Nanobody variants against a Rikenellaceae DUF2693 domain-containing protein

The target was a DUF2693 domain-containing protein from Rikenellaceae, possibly a single domain of it: MKRNDLQMIMRRAWTIARTTGKTFNICLVKAWSLYRLTQRMRAGVVRFAYEKADGTLRRAAGTLHEVAATIKGTGRPNDALTIRYYDVEADGWRSFKVENFVTVY

The starting nanobody, numbered sequentially rather than by an antibody scheme, was: QVQLQESGGGLVQAGGSLRLSCVASGRTGSLFNMVWFRQAPGKERKFVAAIVAGREYYAESVKGRFTISRDNAKNTVHLQMNSLKPEDTAVYYCHSRDRELGERYWGKGTQVTVSS

Every structure and outcome here was predicted by computer, and none was measured in an experiment.

The first variant changed the binder's N to L at position 33 and R to Y at position 97. Predicted affinity fell sharply. N33, in CDR1, had only grazed target Y86, whereas R97, in CDR3, had packed against and hydrogen bonded to Y86, and held target D91 through a salt bridge and a backbone hydrogen bond. The variant could not be placed reliably on the target. Losing arginine's charge was a plausible cause, though the two changes were not separated.

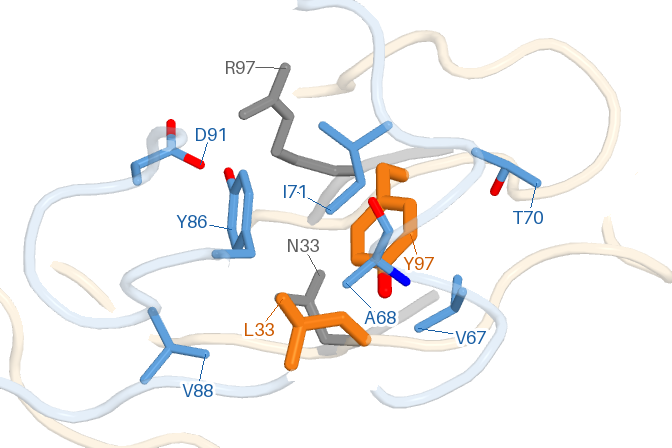
R to Y at 97 and N to L at 33 near target Y86, V88 and D91, with old side chains gray, new ones orange and target residues blue. Each close-up shows one of several predicted models, with close polar atoms joined by dashes; the description keeps to bonds found in a majority of the models.

Two CDR3 changes, R to K at position 99 and E to Y at position 100, left computed binding about level with the starting sequence, which remained the working design. Lysine kept the salt bridge to target E66 and also packed against it, suggesting that either positive side chain could serve. Position 100 stayed peripheral, trading a light touch on target T70 for one on A69.

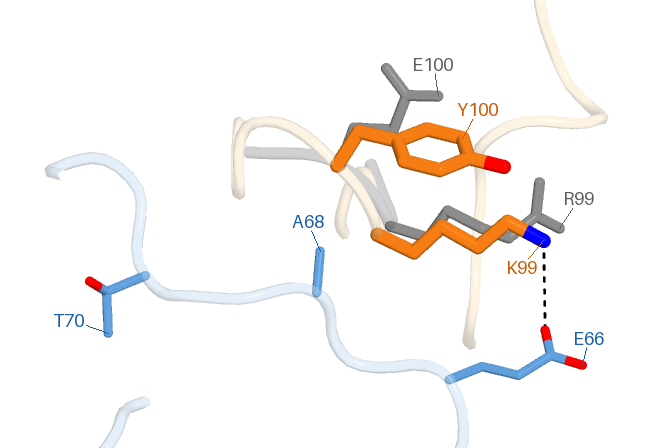
R to K at 99 and E to Y at 100, with target E66, A68 and T70.

Changing Y to V at position 58 in CDR2 and R to K at position 104 in CDR3 made little difference to predicted affinity. Position 58 bonded to target R47 through its backbone, which valine could do equally well. K104 barely reached target D91, giving up arginine's salt bridge and backbone hydrogen bond. Those contacts seemed dispensable, perhaps because binder H95 and R97 also engaged D91.

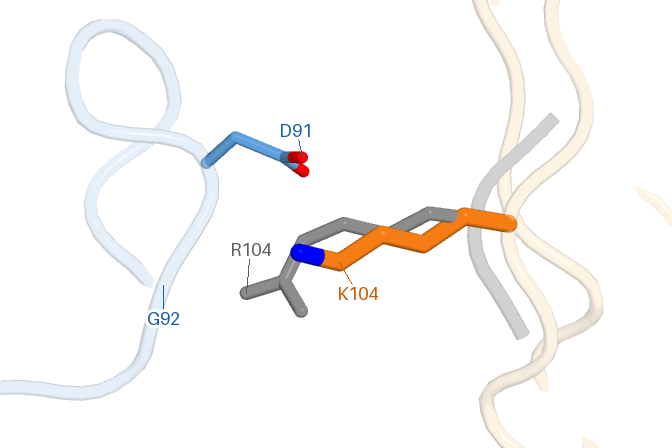
R to K at 104, with target D91 and G92.

A variant with E to Y at position 100 and G to D at position 102 scored below the working design. Y100 brushed target A68 and I71, and D102 packed against target K72 where glycine had made no steady contact. Binder R99 gained a backbone hydrogen bond with target A68, but R97 lost its hydrogen bond to target Y86, and framework K63 came near the like charge of target R47. Those shifts may have outweighed the new CDR3 contacts.

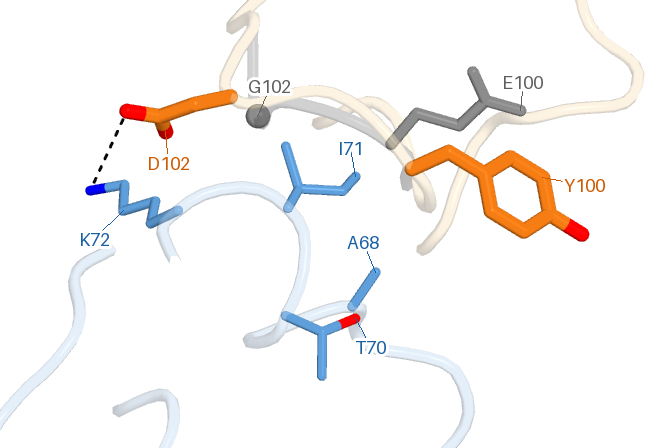
E to Y at 100 and G to D at 102, with target A68, T70, I71 and K72.

With Y to M at position 57 and R to D at position 99, computed binding went down steeply, and no dependable binding mode emerged. Y57, in CDR2, had rested on target V45 and hydrogen bonded to its backbone, a bond methionine's side chain could not donate. Aspartate put a negative charge where arginine had paired with target E66. Either change could have done the damage.

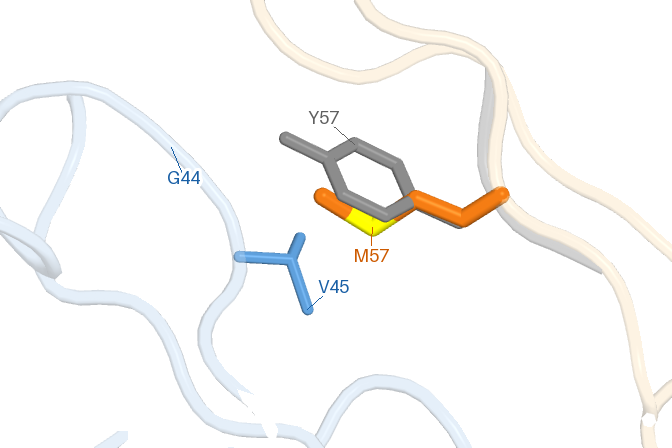
Y to M at 57, laid onto the earlier design's pose, with target G44 and V45.

The single change of R to L at position 97 was predicted to diminish binding. The model no longer settled on a trustworthy pose. Leucine could offer a nonpolar surface to target Y86, but neither a charge nor a side-chain hydrogen bond to D91. This isolated R97 as important and suggested that packing alone could not replace it.

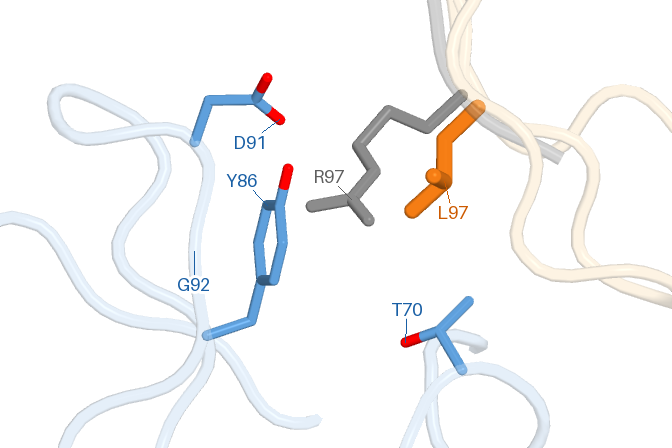
R to L at 97, with target T70, Y86, D91 and G92.

Combining R to F at position 97 with R to Y at position 99 was expected to reduce affinity greatly. The placement of the nanobody again became uncertain. These arginines had formed salt bridges with target D91 and E66 respectively, and aromatic rings apparently could not stand in for them opposite acidic side chains.

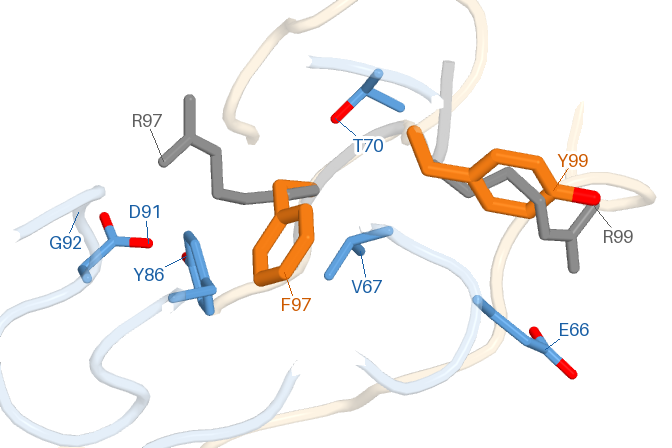
R to F at 97 and R to Y at 99, laid onto the earlier design's pose, with target E66, Y86 and D91.

The next variant carried R to Y at position 99 and R to H at position 104, and it scored far below the working design. No reliable pose was found, even with R97 intact. Tyrosine removed the charge facing target E66, and the shorter, mostly neutral histidine was an unlikely salt-bridge partner for D91. Since K104 had been tolerated without that bridge, suspicion fell more on position 99, or on losing both charges together.

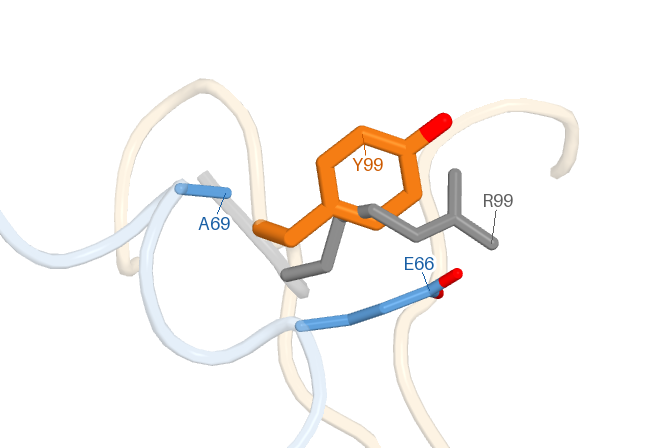
R to Y at 99, with target E66 and A69.

Predicted affinity held roughly steady for Y to D at position 58. The backbone hydrogen bond to target R47 survived, as it had with valine. That aromatic, branched and acidic residues all served suggested that the side chain here mattered little.

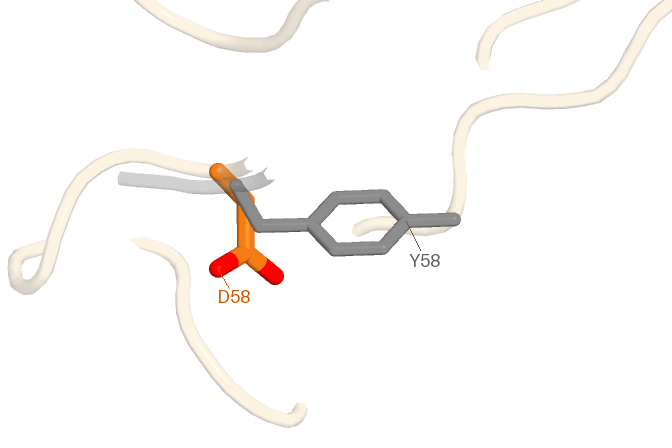
Y to D at 58, with no target residue close enough to be drawn.

In CDR2, V to Q at position 52 together with A to P at position 53 sent computed binding far down. V52 had packed on target V45, and A53 on target H65, but the variant yielded no credible complex. Glutamine brought a longer, polar group to a nonpolar contact, while proline restricted the backbone, and the result could not distinguish these effects.

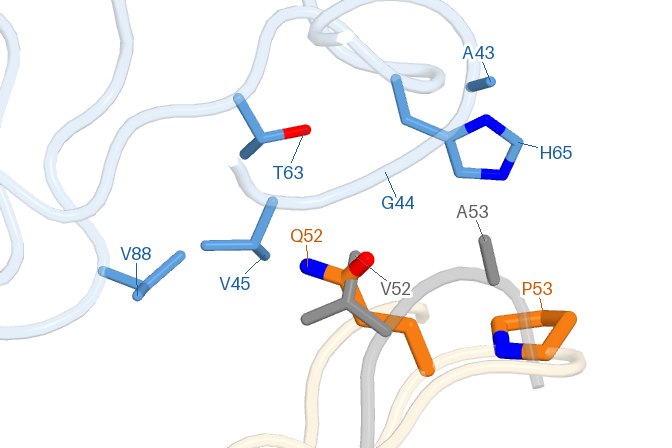
V to Q at 52 and A to P at 53, laid onto the earlier design's pose, with target V45, T63 and H65.

Changing N to V at position 33 was predicted to boost binding, and this variant became the working design. Valine itself only lightly touched target Y86 and V88, but other binder residues gained packing: F32 on target W93, F47 on V88 and V52 on H65. The hydrogen bonds from Y57 to the target V45 backbone and from R97 to Y86 disappeared. A small nonpolar side chain probably suited this hydrophobic patch better than an amide and let its neighbors settle closer.

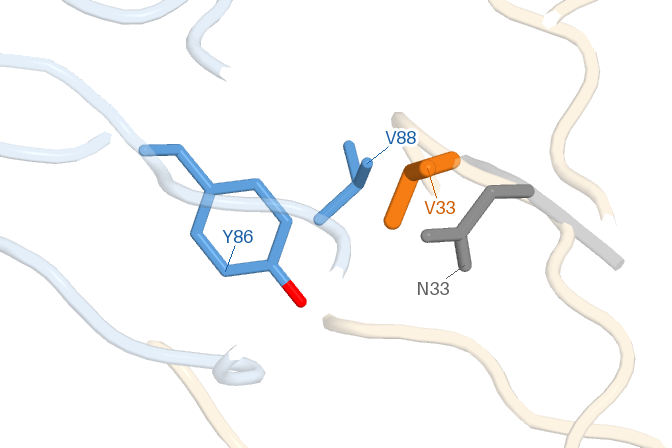
N to V at 33, with target Y86 and V88.

On that background, R to T at position 55 and E to Y at position 100 scored about the same as the working design. R55, in CDR2, had just reached target A43, whereas threonine packed on G44 and hydrogen bonded to the V45 backbone. Y100, replacing a glutamate with no steady contact, packed on target A68. However, binder F32 left target W93, and Y57 and Y58 lost their hydrogen bonds to target R47. The gains and losses appeared to cancel, and neither change was kept.

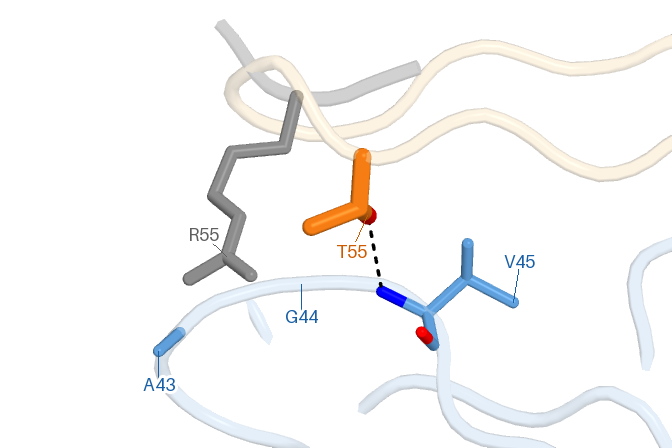
R to T at 55, with target A43, G44 and V45.

Predicted affinity fell a long way with V to I at position 33 and V to E at position 35. Both CDR1 valines had lain just within reach of target V88, and the variant had no well-defined pose. Glutamate may have been costly beside that nonpolar residue and near acidic target D91, although crowding by isoleucine could not be excluded.

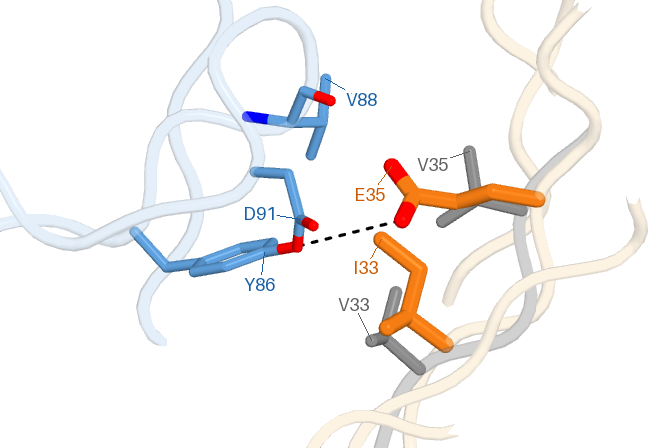
V to I at 33 and V to E at 35, with target Y86, V88 and D91.

Pairing A to G at position 59 with R to I at position 97 was expected to reduce affinity. Isoleucine still packed on target Y86 but lost both the salt bridge and the backbone hydrogen bond to D91. Glycine gave up a faint contact with target R47, and binder E60 stopped packing there. The loss at D91 was the likelier explanation, given the earlier leucine result.

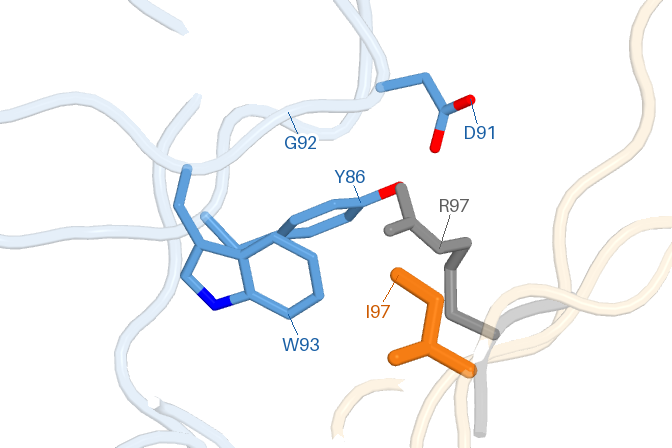
R to I at 97, with target Y86, D91, G92 and W93.

Computed binding went down with V to I at position 52. Valine had packed among target V45, T63 and H65, and isoleucine kept V45 and H65 but not T63. Binder F32 also lost target W93, and Y57 lost its packing on V88 and E89. The extra carbon seemed to shift the nanobody enough to loosen contacts elsewhere.

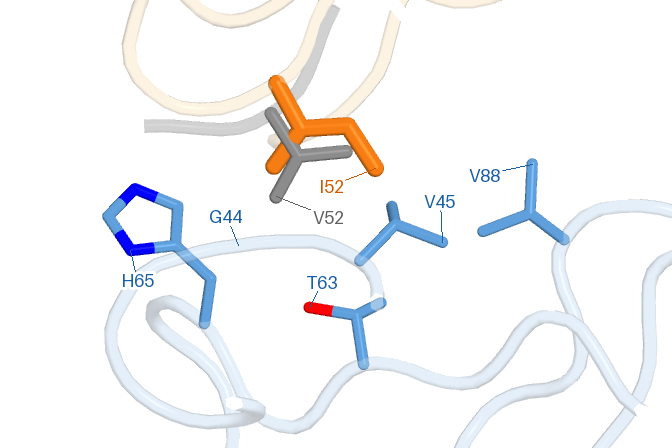
V to I at 52, with target V45, T63, H65 and V88.

With A to G at position 53 and L to T at position 101, predicted affinity rose, and both changes entered the working design. Glycine barely touched target H65, on which alanine had packed, and position 101 in CDR3 made no steady contact before or after. Binder R55 gained packing on target A43, while E60 lost its packing on R47. These contacts did not readily explain the gain. A more flexible CDR2 or a less hydrophobic CDR3 might have helped, but neither change was tested alone.

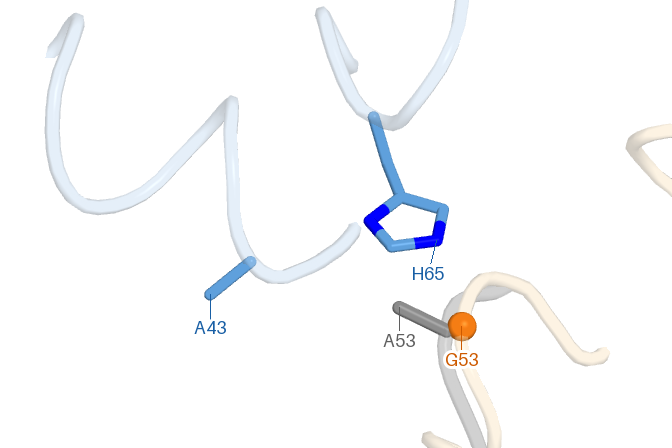
A to G at 53, with target A43 and H65.

A variant with Y to S at position 57 scored below the new working design. By then the tyrosine packed across target V45, R47, A61, V88 and E89, and hydrogen bonded to R47 and E89. Serine retained only the V45 packing and the R47 hydrogen bond, and binder R97 also slipped off target W93. A hydroxyl alone apparently lacked the reach and surface that the ring provided.

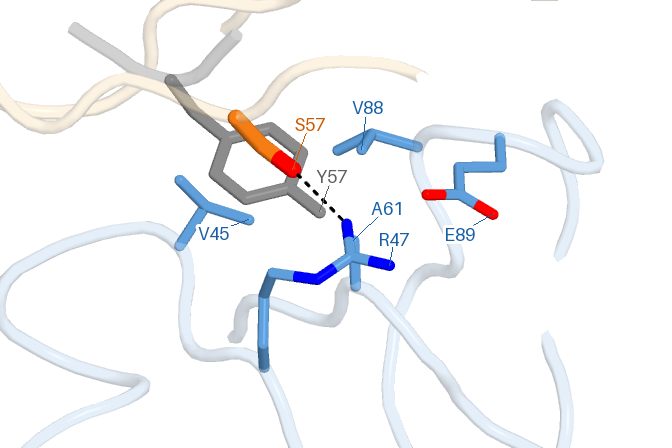
Y to S at 57, with target V45, R47, A61, V88 and E89.

Shortening V to A at position 52 was predicted to diminish binding. Alanine still packed on target T63 and H65 but no longer on V45, and binder R97 lost its packing on target W93. New contacts, including a backbone hydrogen bond from binder G53 to target H65, did not compensate. With isoleucine also disfavored, the site appeared to be sized for valine.

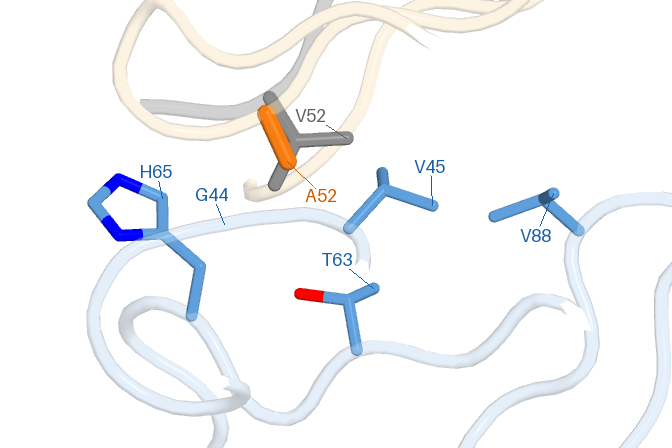
V to A at 52, with target V45, T63 and H65.

E to Y at position 100 and G to D at position 102, tried again on the current working design, left computed binding essentially unchanged. Y100 skimmed target T70, I71 and K72. D102 packed on K72 and W93 and hydrogen bonded to W93, which glycine had barely touched. In exchange, binder R97 lost its packing on W93, and R104 its salt bridge to target D91. The pair was not kept, and its poorer earlier result suggested that its effect depended on the surrounding sequence.

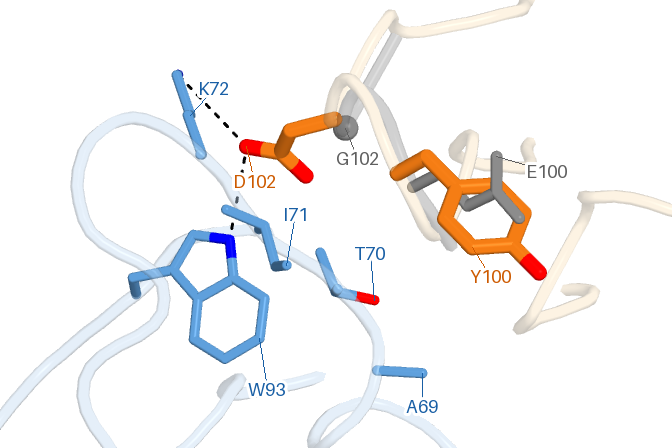
E to Y at 100 and G to D at 102, with target T70, I71, K72 and W93.

The best design carried N to V at position 33, A to G at position 53 and L to T at position 101. It scored far above the starting nanobody, with moderate confidence in the predicted interface, and its sequence was: QVQLQESGGGLVQAGGSLRLSCVASGRTGSLFVMVWFRQAPGKERKFVAAIVGGREYYAESVKGRFTISRDNAKNTVHLQMNSLKPEDTAVYYCHSRDRETGERYWGKGTQVTVSS

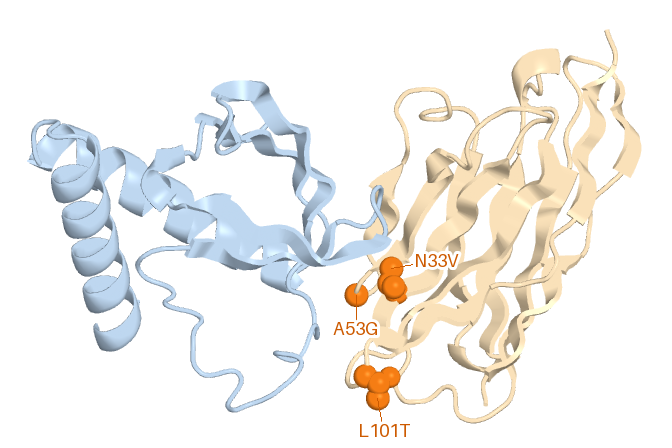
The whole final complex, with the target pale blue, the binder pale orange and the side chains that differ from the start shown as orange spheres.

The predictions favored a binder that met the target's acidic residues with positive charge and its nonpolar patches with closely fitted side chains. Arginine at binder position 97 had strong support, reaching target D91 alongside H95 while packing on Y86 and W93. Position 99 appeared to need arginine or lysine opposite target E66, though it was only changed in pairs. Valine was preferred at 52, against target V45, T63 and H65, and tyrosine at 57, spanning V45, R47, A61, V88 and E89. Valine at 33 was favored over asparagine near target Y86 and V88, a patch also covered by binder F32, F47 and A50, which were never varied. G53 and T101 were supported only together.

Positions 58 and 100 looked permissive, as did lysine at 104, and extra contacts from 55, 100 or 102 brought no predicted gain. The predictions argued against uncharged residues at 97, a larger or smaller side chain at 52 and a small one at 57. On the weaker evidence of paired changes, they also disfavored aspartate or tyrosine at 99, glutamate at 35 and proline at 53.